# Editing an antibody against an addiction module protein

The target is an addiction module protein from Gammaproteobacteria, possibly just one domain of it: MSAQTLRQQVHHIADELPPEATWDDVLYQVELHASIERGLAQVRAGNTIPAEDVRAQLQAELKATQ

The starting binder is an antibody Fv: VH: QVQLQESGPGLVKPSQTLSLTCSFSGFSLSSSSVAVGWIRQPSGKGLEWLAHIRSSGTARYNPSLKSRLTISKDTSKNQVSLKITSVTAADTAVYFCARVNLRIGALDSWGQGTLVTVSS VL: DIQMTQSTSSLSASVGDRVTITCRASQSIYKNLNWYQQKPGKAVKLLIYWAARLHSGVPSRFSGSGSGTDYTLTISSLQQEDFATYFCQQFSIFQQTFGQGTKLEIK

Structure prediction before any mutation:
């Protein structure tokens, strides 16, 4: 129901690594989960605007970094 | 705008190799933030991920099909190809290619698909 | 191997209804879960990523929720253009797995 702890998330990443995984794969997974958490933190910090508007702003920012 | 289009043989005989090409525009596979993937859908059934390839050339495959699949890219032509060896009737499906947005972990643009029928 | 199960293969509802589609992972996927819409004759569309993030251009009547193994897609007021098949997907850079789909039919 609640979000998993950071330790649980890191164990989950490790458990999903195939034998041929590289350090770049680990970095990608960590960066992706960090981006999810930063995006959720931004939504919580700006809770005076509707969630769908915040999601649209975050999506636009993500596309702009491509 | 991002567009992807699949091309393939339409009809393939059992035991032959199926070759598919994805031609795309509106983005380049030179960016580390994108990949191109292949997904298939047998008639009346769900979606099955087959493979994707990143700008680095790193390829990943569906483990249940890995021995039969080869994905490759031609960055200068904006093309990605998939080969499936030793086809059977079970490989009859609509085949899609799609852009993988690696920054969000999702397939954010899809082609319309191409039907491939495996029949003697 | 992560398997994704959409227990309902077909669902009928009326315009204006609230509709919920469910998806269960065989193990925790920690919000690496996407939703897609497939209509005959059209390209598949991404609706939701990271379990709950609305993709650009998707109407706000669509929303996603869930964590761990249990995830849902909700359409708050069904429109005629929402009749489609909906797929959940677990995403990983190593492999990806789709649910079998839920066909939403409008009465």
């Amino acid at each position: 129901m609640s979000a998993q702890t950071l330790r649980q998330q890191v164990h989950h990443i490790a458990d999903e690594l195939p034998p041929e995984a590289t350090w770049d794969d680990v970095l990608y997974q960590v960066e992706l989960h960090a981006s999810i958490e930063r995006g959720l933190a931004q939504v919580r910090a700006g809770n005076t605007i509707p969630a769908e508007d915040v999601r649209a702003q975050l999506q636009a920012e993500l596309k702009a970094t491509q | 705008q991002v567009q992807l289009q699949e091309s393939g043989p339409g009809l393939v005989k059992p035991s032959q190799t199926l070759s598919l090409t994805c031609s795309f525009s509106g983005f380049s596979l030179s960016s580390s933030s994108v990949a191109v993937g292949w997904i298939r859908q047998p008639s009346g059934k769900g979606l099955e991920w087959l493979a994707h390839i990143r700008s680095s050339g790193t390829a990943r495959y569906n483990p249940s099909l890995k021995s039969r699949l080869t994905i490759s890219k031609d960055t200068s032509k904006n093309q990605v190809s998939l080969k499936i060896t030793s086809v059977t009737a079970a490989d009859t499906a609509v085949y899609f290619c799609a852009r993988v947005n690696l920054r969000i972990g999702a397939l954010d643009s899809w082609g319309q698909g191409t039907l491939v029928t495996v029949s003697s | 191997d992560i398997q994704m199960t959409q227990s309902t293969s077909s669902l009928s509802a009326s315009v204006g209804d609230r509709v919920t589609i469910t998806c269960r992972a065989s193990q925790s996927i920690y919000k690496n879960l996407n939703w897609y819409q497939q209509k005959p004759g059209k390209a598949v569309k991404l609706l939701i990523y990271w379990a709950a993030r609305l993709h650009s251009g998707v109407p706000s009547r669509f929303s996603g929720s869930g964590s761990g193994t249990d995830y849902t897609l909700t359409i708050s007021s069904l429109q005629q253009e929402d009749f489609a098949t909906y797929f959940c997907q677990q995403f990983s850079i190593f492999q990806q797995t789709f649910g079998q789909g839920t066909k939403l039919e409008i009465k």

The site is mostly helical. Light Phe94 rests against target Leu17, Pro18, Ala21 and Asp25, while heavy Arg54 and Arg60 form salt bridges to that aspartate. Light Ile93 and heavy Leu102 meet target Tyr28, and light Trp50 covers target Ser35 and Ile36. Numbering runs sequentially along each chain, without an antibody scheme.

All structures and binding effects here come from computation, not measurement. Each step edits the best design so far, called the reference.

## 1. Light p.Tyr30Lys

As a variant of the reference, light p.Tyr30Lys is a weaker predicted binder. The tyrosine lies against target Gln4, Gln9 and His33, and a flexible, charged lysine may be a poor substitute for its broad ring. The variant has no reliable pose to confirm this.

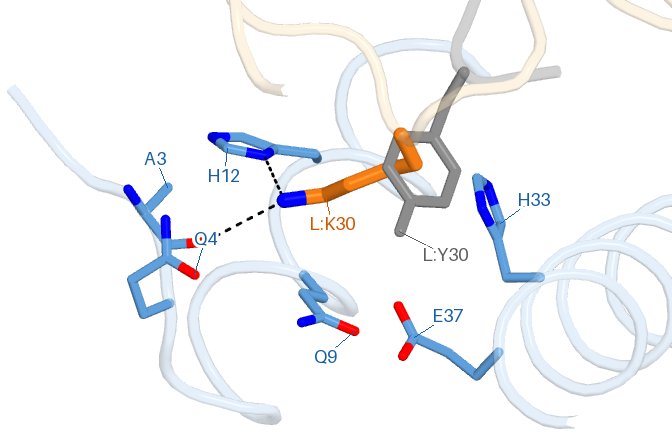
Light p.Tyr30Lys near target Gln4, Gln9 and His33, with the old side chain gray, the new one orange and target residues blue. Dashes in these pictures mark polar contacts in a single prediction; only those that persist from model to model count as bonds in the text.

## 2. Heavy p.Arg103Tyr and light p.Phe94Tyr

With heavy p.Arg103Tyr and light p.Phe94Tyr, the modelled interaction loses much of its strength against the reference. The arginine only grazes target Leu32, whereas the phenylalanine packs around target Leu17 and Pro18. The new complex is uncertain, and neither edit can be blamed alone.

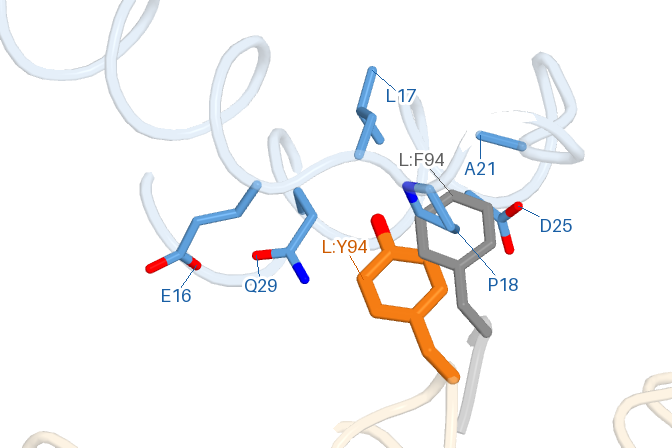
Light p.Phe94Tyr with target Leu17, Pro18, Ala21 and Asp25.

## 3. Light p.Phe91Leu

Light p.Phe91Leu is predicted to weaken binding greatly. The phenylalanine merely brushes target Tyr28, too little to explain the loss, and the leucine cannot be placed with confidence. Perhaps the ring supports the antibody's own loops.

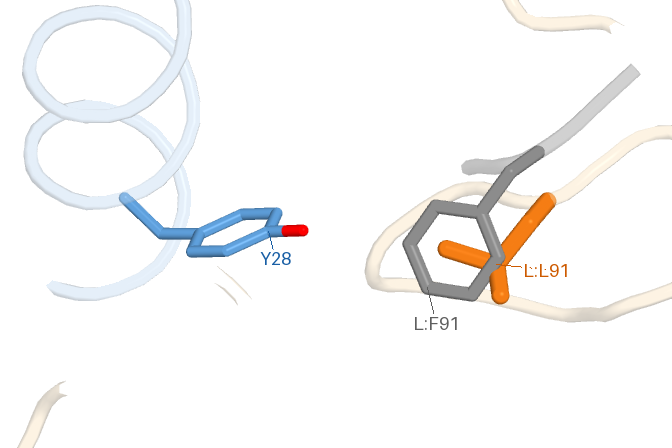
Light p.Phe91Leu beside target Tyr28.

## 4. Light p.Tyr30Ser

Light p.Tyr30Ser: a worse predicted binder. Serine keeps a hydroxyl but gives up the ring that reaches target Gln4, Gln9 and His33. No dependable pose emerges, but the result suggests that a hydroxyl alone is not enough.

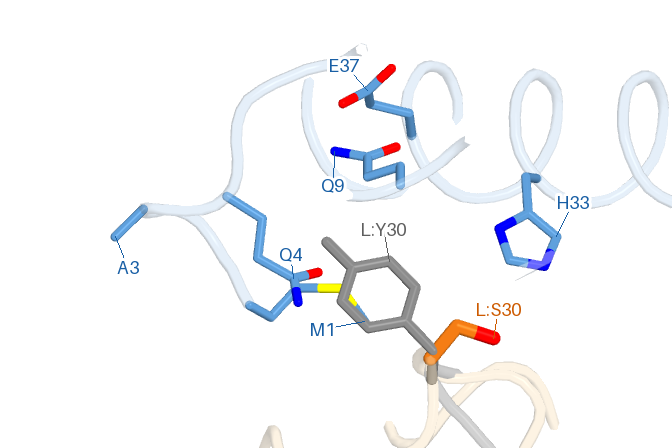
Light p.Tyr30Ser with target Gln4, Gln9 and His33.

## 5. Light p.Ile93Phe

The light p.Ile93Phe variant is computed to be a far weaker binder than the reference. Isoleucine fits against target Asp25 and Tyr28. Phenylalanine is also hydrophobic, but longer and flatter, so shape may be the problem, although its position remains unresolved.

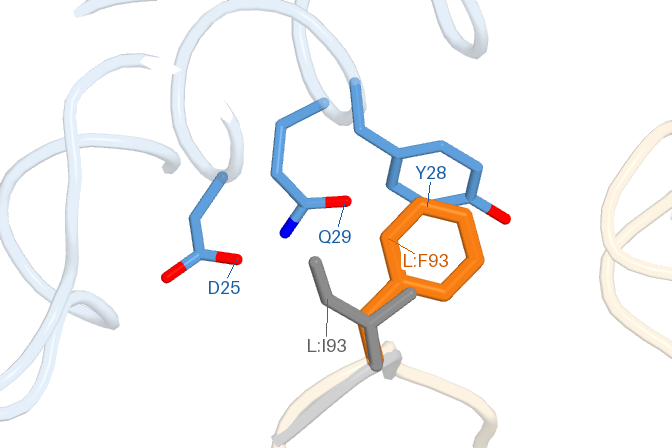
Light p.Ile93Phe laid onto the earlier pose, with target Asp25, Tyr28 and Gln29.

## 6. Heavy p.Arg103Gln

The predicted interaction of the heavy p.Arg103Gln variant loses strength against the reference. Arginine's glancing contact with target Leu32 does not explain this, and the variant has no trustworthy pose. Losing a positive charge could matter against an acidic target.

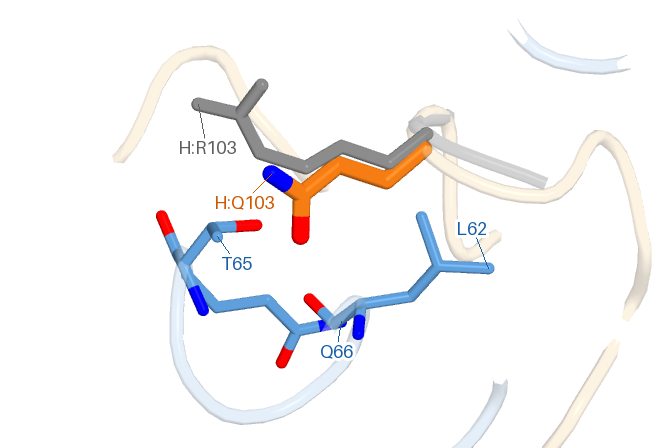
Heavy p.Arg103Gln laid onto the earlier pose, with target Leu62, Thr65 and Gln66.

## 7. Light p.Ser28Ile

Light p.Ser28Ile weakens modelled binding. The serine sits at the fringe of the interface, just reaching target Gln4 and His12. A bulkier, oily side chain may suit these polar neighbours less well, though where it settles is unclear.

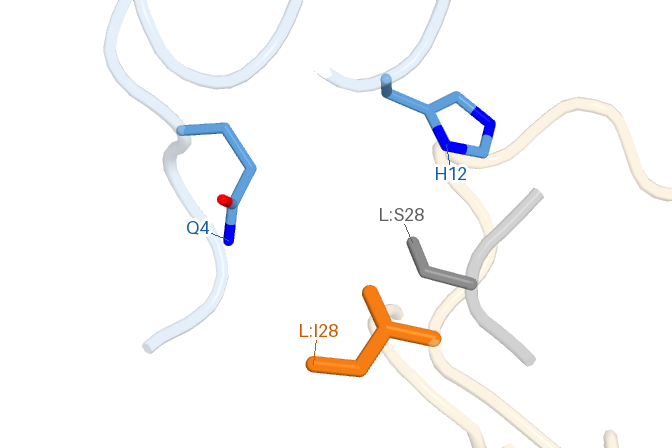
Light p.Ser28Ile near target Gln4 and His12.

## 8. Light p.Ile29Val and p.Tyr30Glu

Light p.Ile29Val with p.Tyr30Glu: a much worse binder in the prediction. The isoleucine has no lasting target contact, while the tyrosine's packing against target Gln4, Gln9 and His33 is again at stake. Losing the ring plausibly contributes, but this pair yields no clear pose and does not separate the edits.

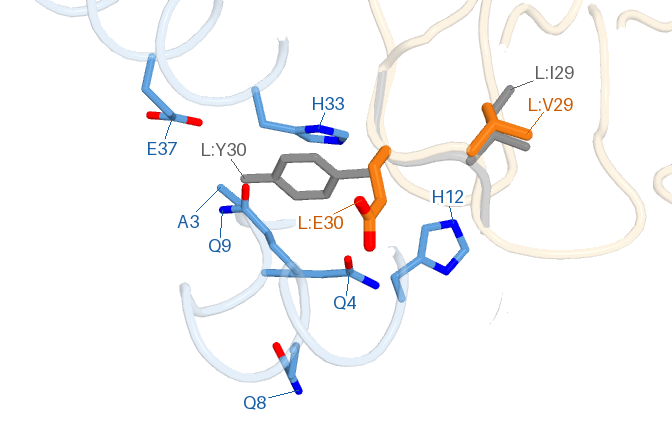
Light p.Ile29Val and p.Tyr30Glu laid onto the earlier pose, with target Gln4, Gln9, His12 and His33.

## 9. Light p.Ser56Thr

As a variant of the reference, light p.Ser56Thr is expected to bind about equally well. The pose moves, but neither residue holds a contact with the target, so the extra methyl group probably has little to act on. The edit is not kept.

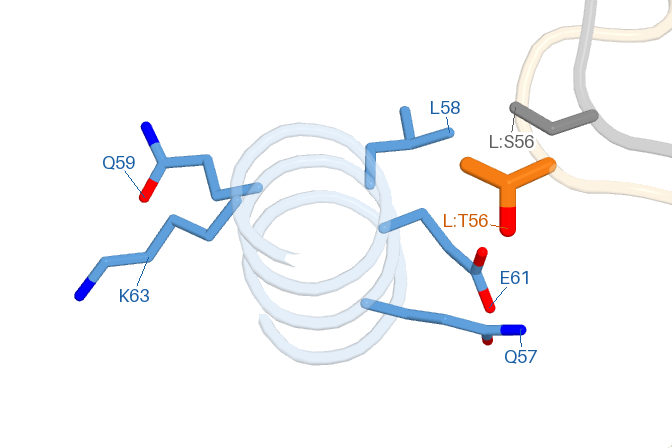
Light p.Ser56Thr with target Gln57, Leu58 and Glu61.

## 10. Light p.Ile29Val

With light p.Ile29Val alone, the computed interaction loses strength. Contacts offer no explanation: isoleucine makes no steady ones with the target, and the variant's pose is uncertain. It may instead brace its own loop. The larger loss in step 8 suggests that light Glu30 adds a penalty there.

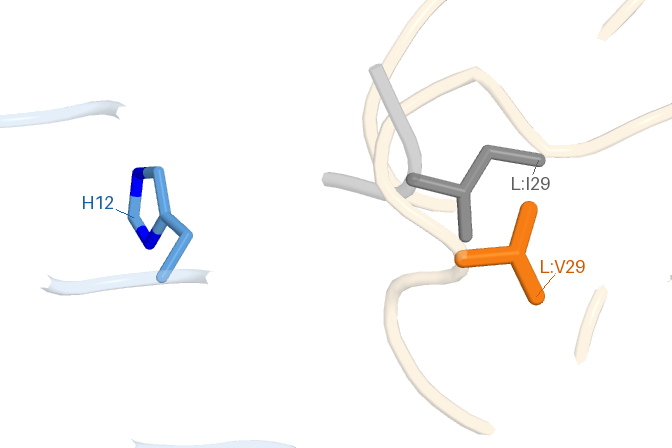
Light p.Ile29Val with target His12.

## 11. Heavy p.Arg99His and light p.Phe91Met

Together, heavy p.Arg99His and light p.Phe91Met sharply weaken predicted binding. The arginine has no persistent target contact, the phenylalanine only skims target Tyr28, and the variant cannot be placed reliably. The loss echoes step 3, though either edit could be responsible. The starting design remains the reference.

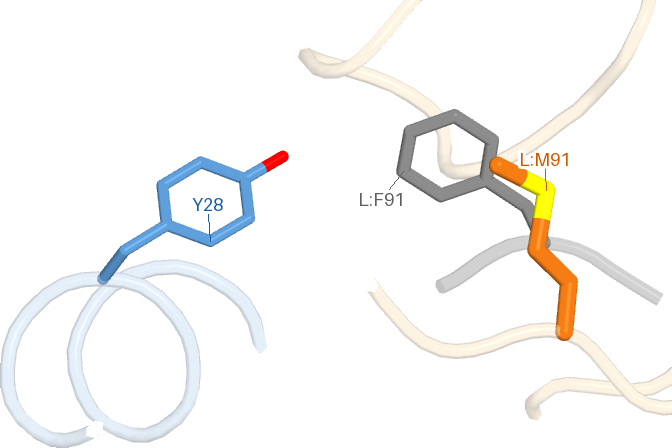
Light p.Phe91Met beside target Tyr28.

## 12. Light p.Lys31His and p.Phe94Tyr

Light p.Lys31His with p.Phe94Tyr: a far better predicted binder, and the new reference. Histidine settles against target Leu40, which lysine hardly reaches. Tyrosine keeps target Leu17, Pro18 and Asp25, and trades Ala21 for Glu16 and Gln29, polar neighbours that may suit its hydroxyl.

The pose also changes. Light Ile2 now meets target Glu16, light Gln27 hydrogen-bonds to it, and light Phe91 packs against target Tyr28, while light Tyr30 leaves target Gln4 and His33. Neither edit earns sole credit, especially as light p.Phe94Tyr also belongs to the losing pair in step 2.

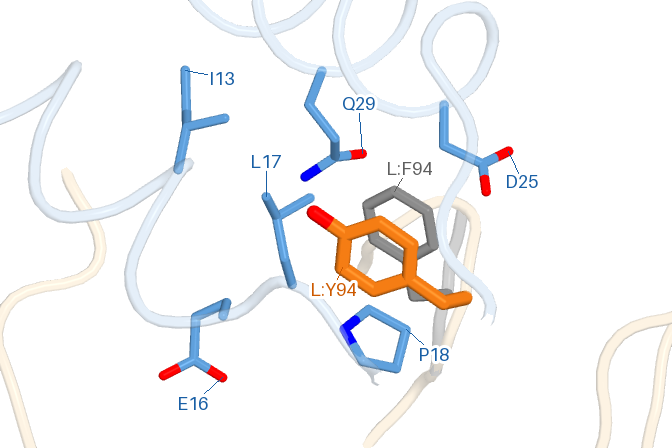
Light p.Phe94Tyr, with the old binder laid onto the new pose, near target Glu16, Leu17, Pro18, Asp25 and Gln29.

## 13. Light p.Arg53Leu and p.Tyr94Phe

The variant with light p.Arg53Leu and p.Tyr94Phe is a far weaker modelled binder than the reference. Light residue 53 switches from target Val43 to Ile36, and the restored phenylalanine gives up target Glu16 and Gln29 for Ala21.

In the shifted pose, light Trp50 gains target Leu32 and His33, but light Ile2 and Gln27 lose target Glu16, and light His31 loses target Leu40. The tyrosine's hydroxyl may help hold the reference arrangement, though the leucine could also disturb it.

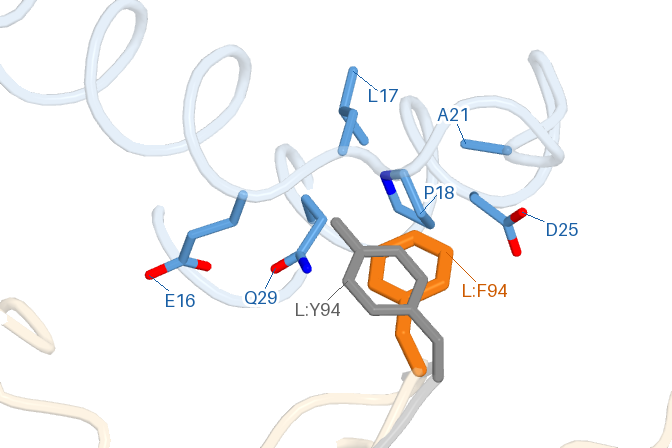
Light p.Tyr94Phe, with the old binder laid onto the new pose, near target Glu16, Pro18, Ala21 and Gln29.

## 14. Heavy p.Leu102Phe

The heavy p.Leu102Phe interaction is predicted to lose a great deal of strength. Both residues lie against target Tyr28 and hydrogen-bond to it through their backbone. The cost seems to arise elsewhere: the binder moves, heavy Arg54 and Arg60 lose their salt bridges to target Asp25, and light Ile2 parts from target Glu16.

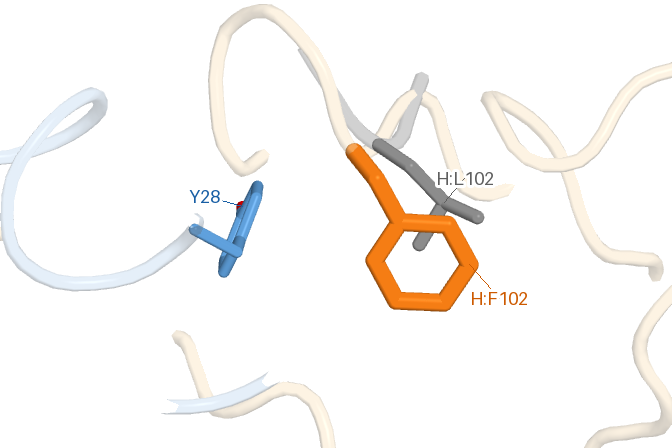
Heavy p.Leu102Phe beside target Tyr28, with the old binder laid onto the new pose.

## 15. Light p.Arg53Val

Light p.Arg53Val strengthens computed binding and joins the reference. Arginine leans on target Val43, whereas valine, in an adjusted pose, only grazes target Leu40 and Val43, so added contact does not explain the gain. A compact, uncharged residue may sit more easily beside this hydrophobic patch. The leucine of step 13 is not tested alone, so it offers no clean comparison.

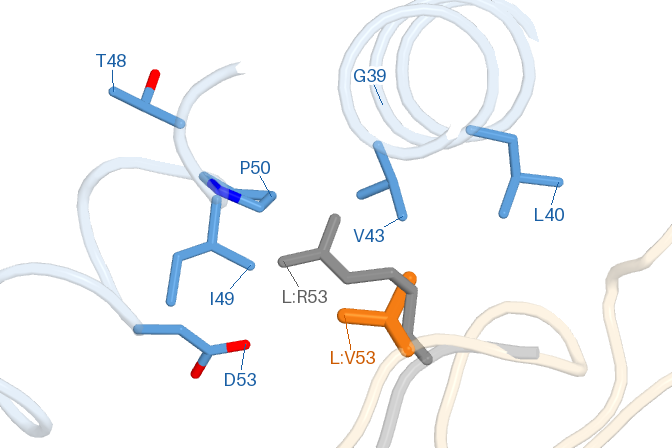
Light p.Arg53Val with target Gly39, Leu40, Val43 and Ile49.

## 16. Light p.Tyr30Ala

Light p.Tyr30Ala: a far worse predicted binder. In the reference, the tyrosine covers target Gln8, Gln9 and His12. Alanine makes only faint contact with target His33 and Ile36, and light Asn32 also loses target Ile36. A methyl group seems too small to stand in for the ring.

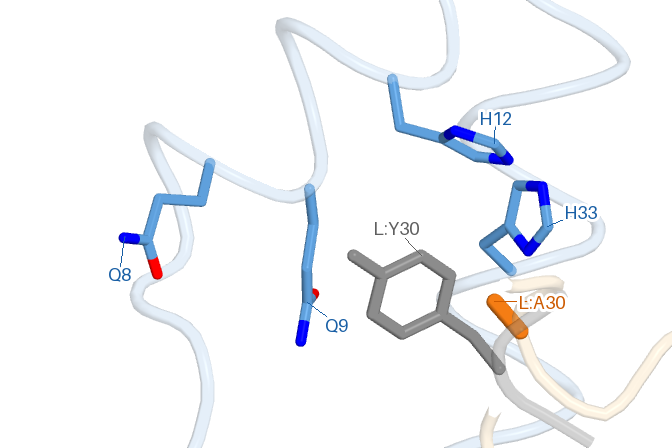
Light p.Tyr30Ala with target Gln8, Gln9, His12 and His33.

## 17. Heavy p.Arg60Tyr

As a variant of the reference, heavy p.Arg60Tyr is a stronger predicted binder, and it is kept. As the pose shifts, the salt bridge to target Asp25 gives way to a hydrogen bond and packing against the same residue. A rigid ring tipped with a hydroxyl may fit here well enough to outweigh the lost charge pairing.

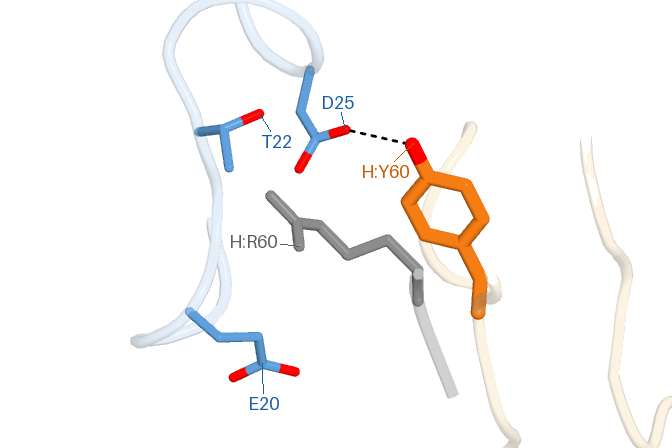
Heavy p.Arg60Tyr with target Glu20, Thr22 and Asp25.

## The final design

The best design carries heavy p.Arg60Tyr and light p.Lys31His, p.Arg53Val and p.Phe94Tyr: VH: QVQLQESGPGLVKPSQTLSLTCSFSGFSLSSSSVAVGWIRQPSGKGLEWLAHIRSSGTAYYNPSLKSRLTISKDTSKNQVSLKITSVTAADTAVYFCARVNLRIGALDSWGQGTLVTVSS VL: DIQMTQSTSSLSASVGDRVTITCRASQSIYHNLNWYQQKPGKAVKLLIYWAAVLHSGVPSRFSGSGSGTDYTLTISSLQQEDFATYFCQQFSIYQQTFGQGTKLEIK

It is predicted to bind far better than the start. In its confidently modelled interface, light Val53 rests on target Ile49, and heavy Lys66 forms a salt bridge with target Glu20.

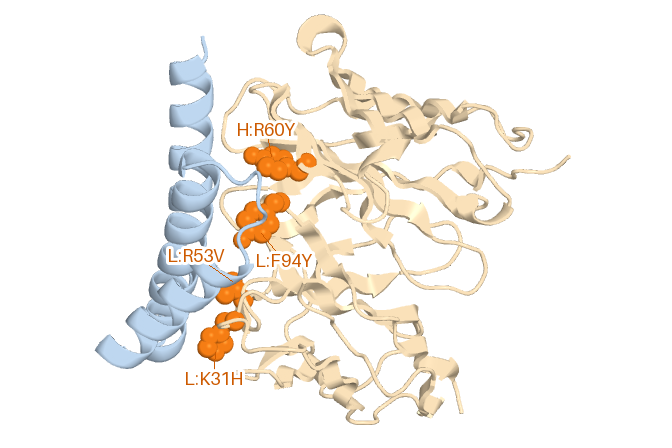
The whole final complex, with the target pale blue, the binder pale orange and side chains that differ from the start as orange spheres.

## What this target wants

The predictions favor a close fit around target Asp25, Tyr28 and Gln29. That means tyrosine at heavy 60 to hydrogen-bond with the aspartate, aliphatic side chains at heavy Leu102 and light Ile93, and the ring of light Phe91 against target Tyr28.

Further out, they favor light Tyr30 across target Gln8, Gln9 and His12, and a compact valine at light 53 near target Ile49. Light Tyr94, on target Leu17 and Pro18, and light His31, on target Leu40, are supported as a pair. Light Ile2 and Gln27 hold target Glu16, and light Trp50 covers target Ile36, though no step tests these positions.

The predictions disfavor replacing the rings at light 30 and 91, or putting phenylalanine at light 93 or heavy 102. They also caution against treating light Ser28, light Ile29 and heavy Arg103 as free positions: editing each lowers computed binding despite little direct contact with the target.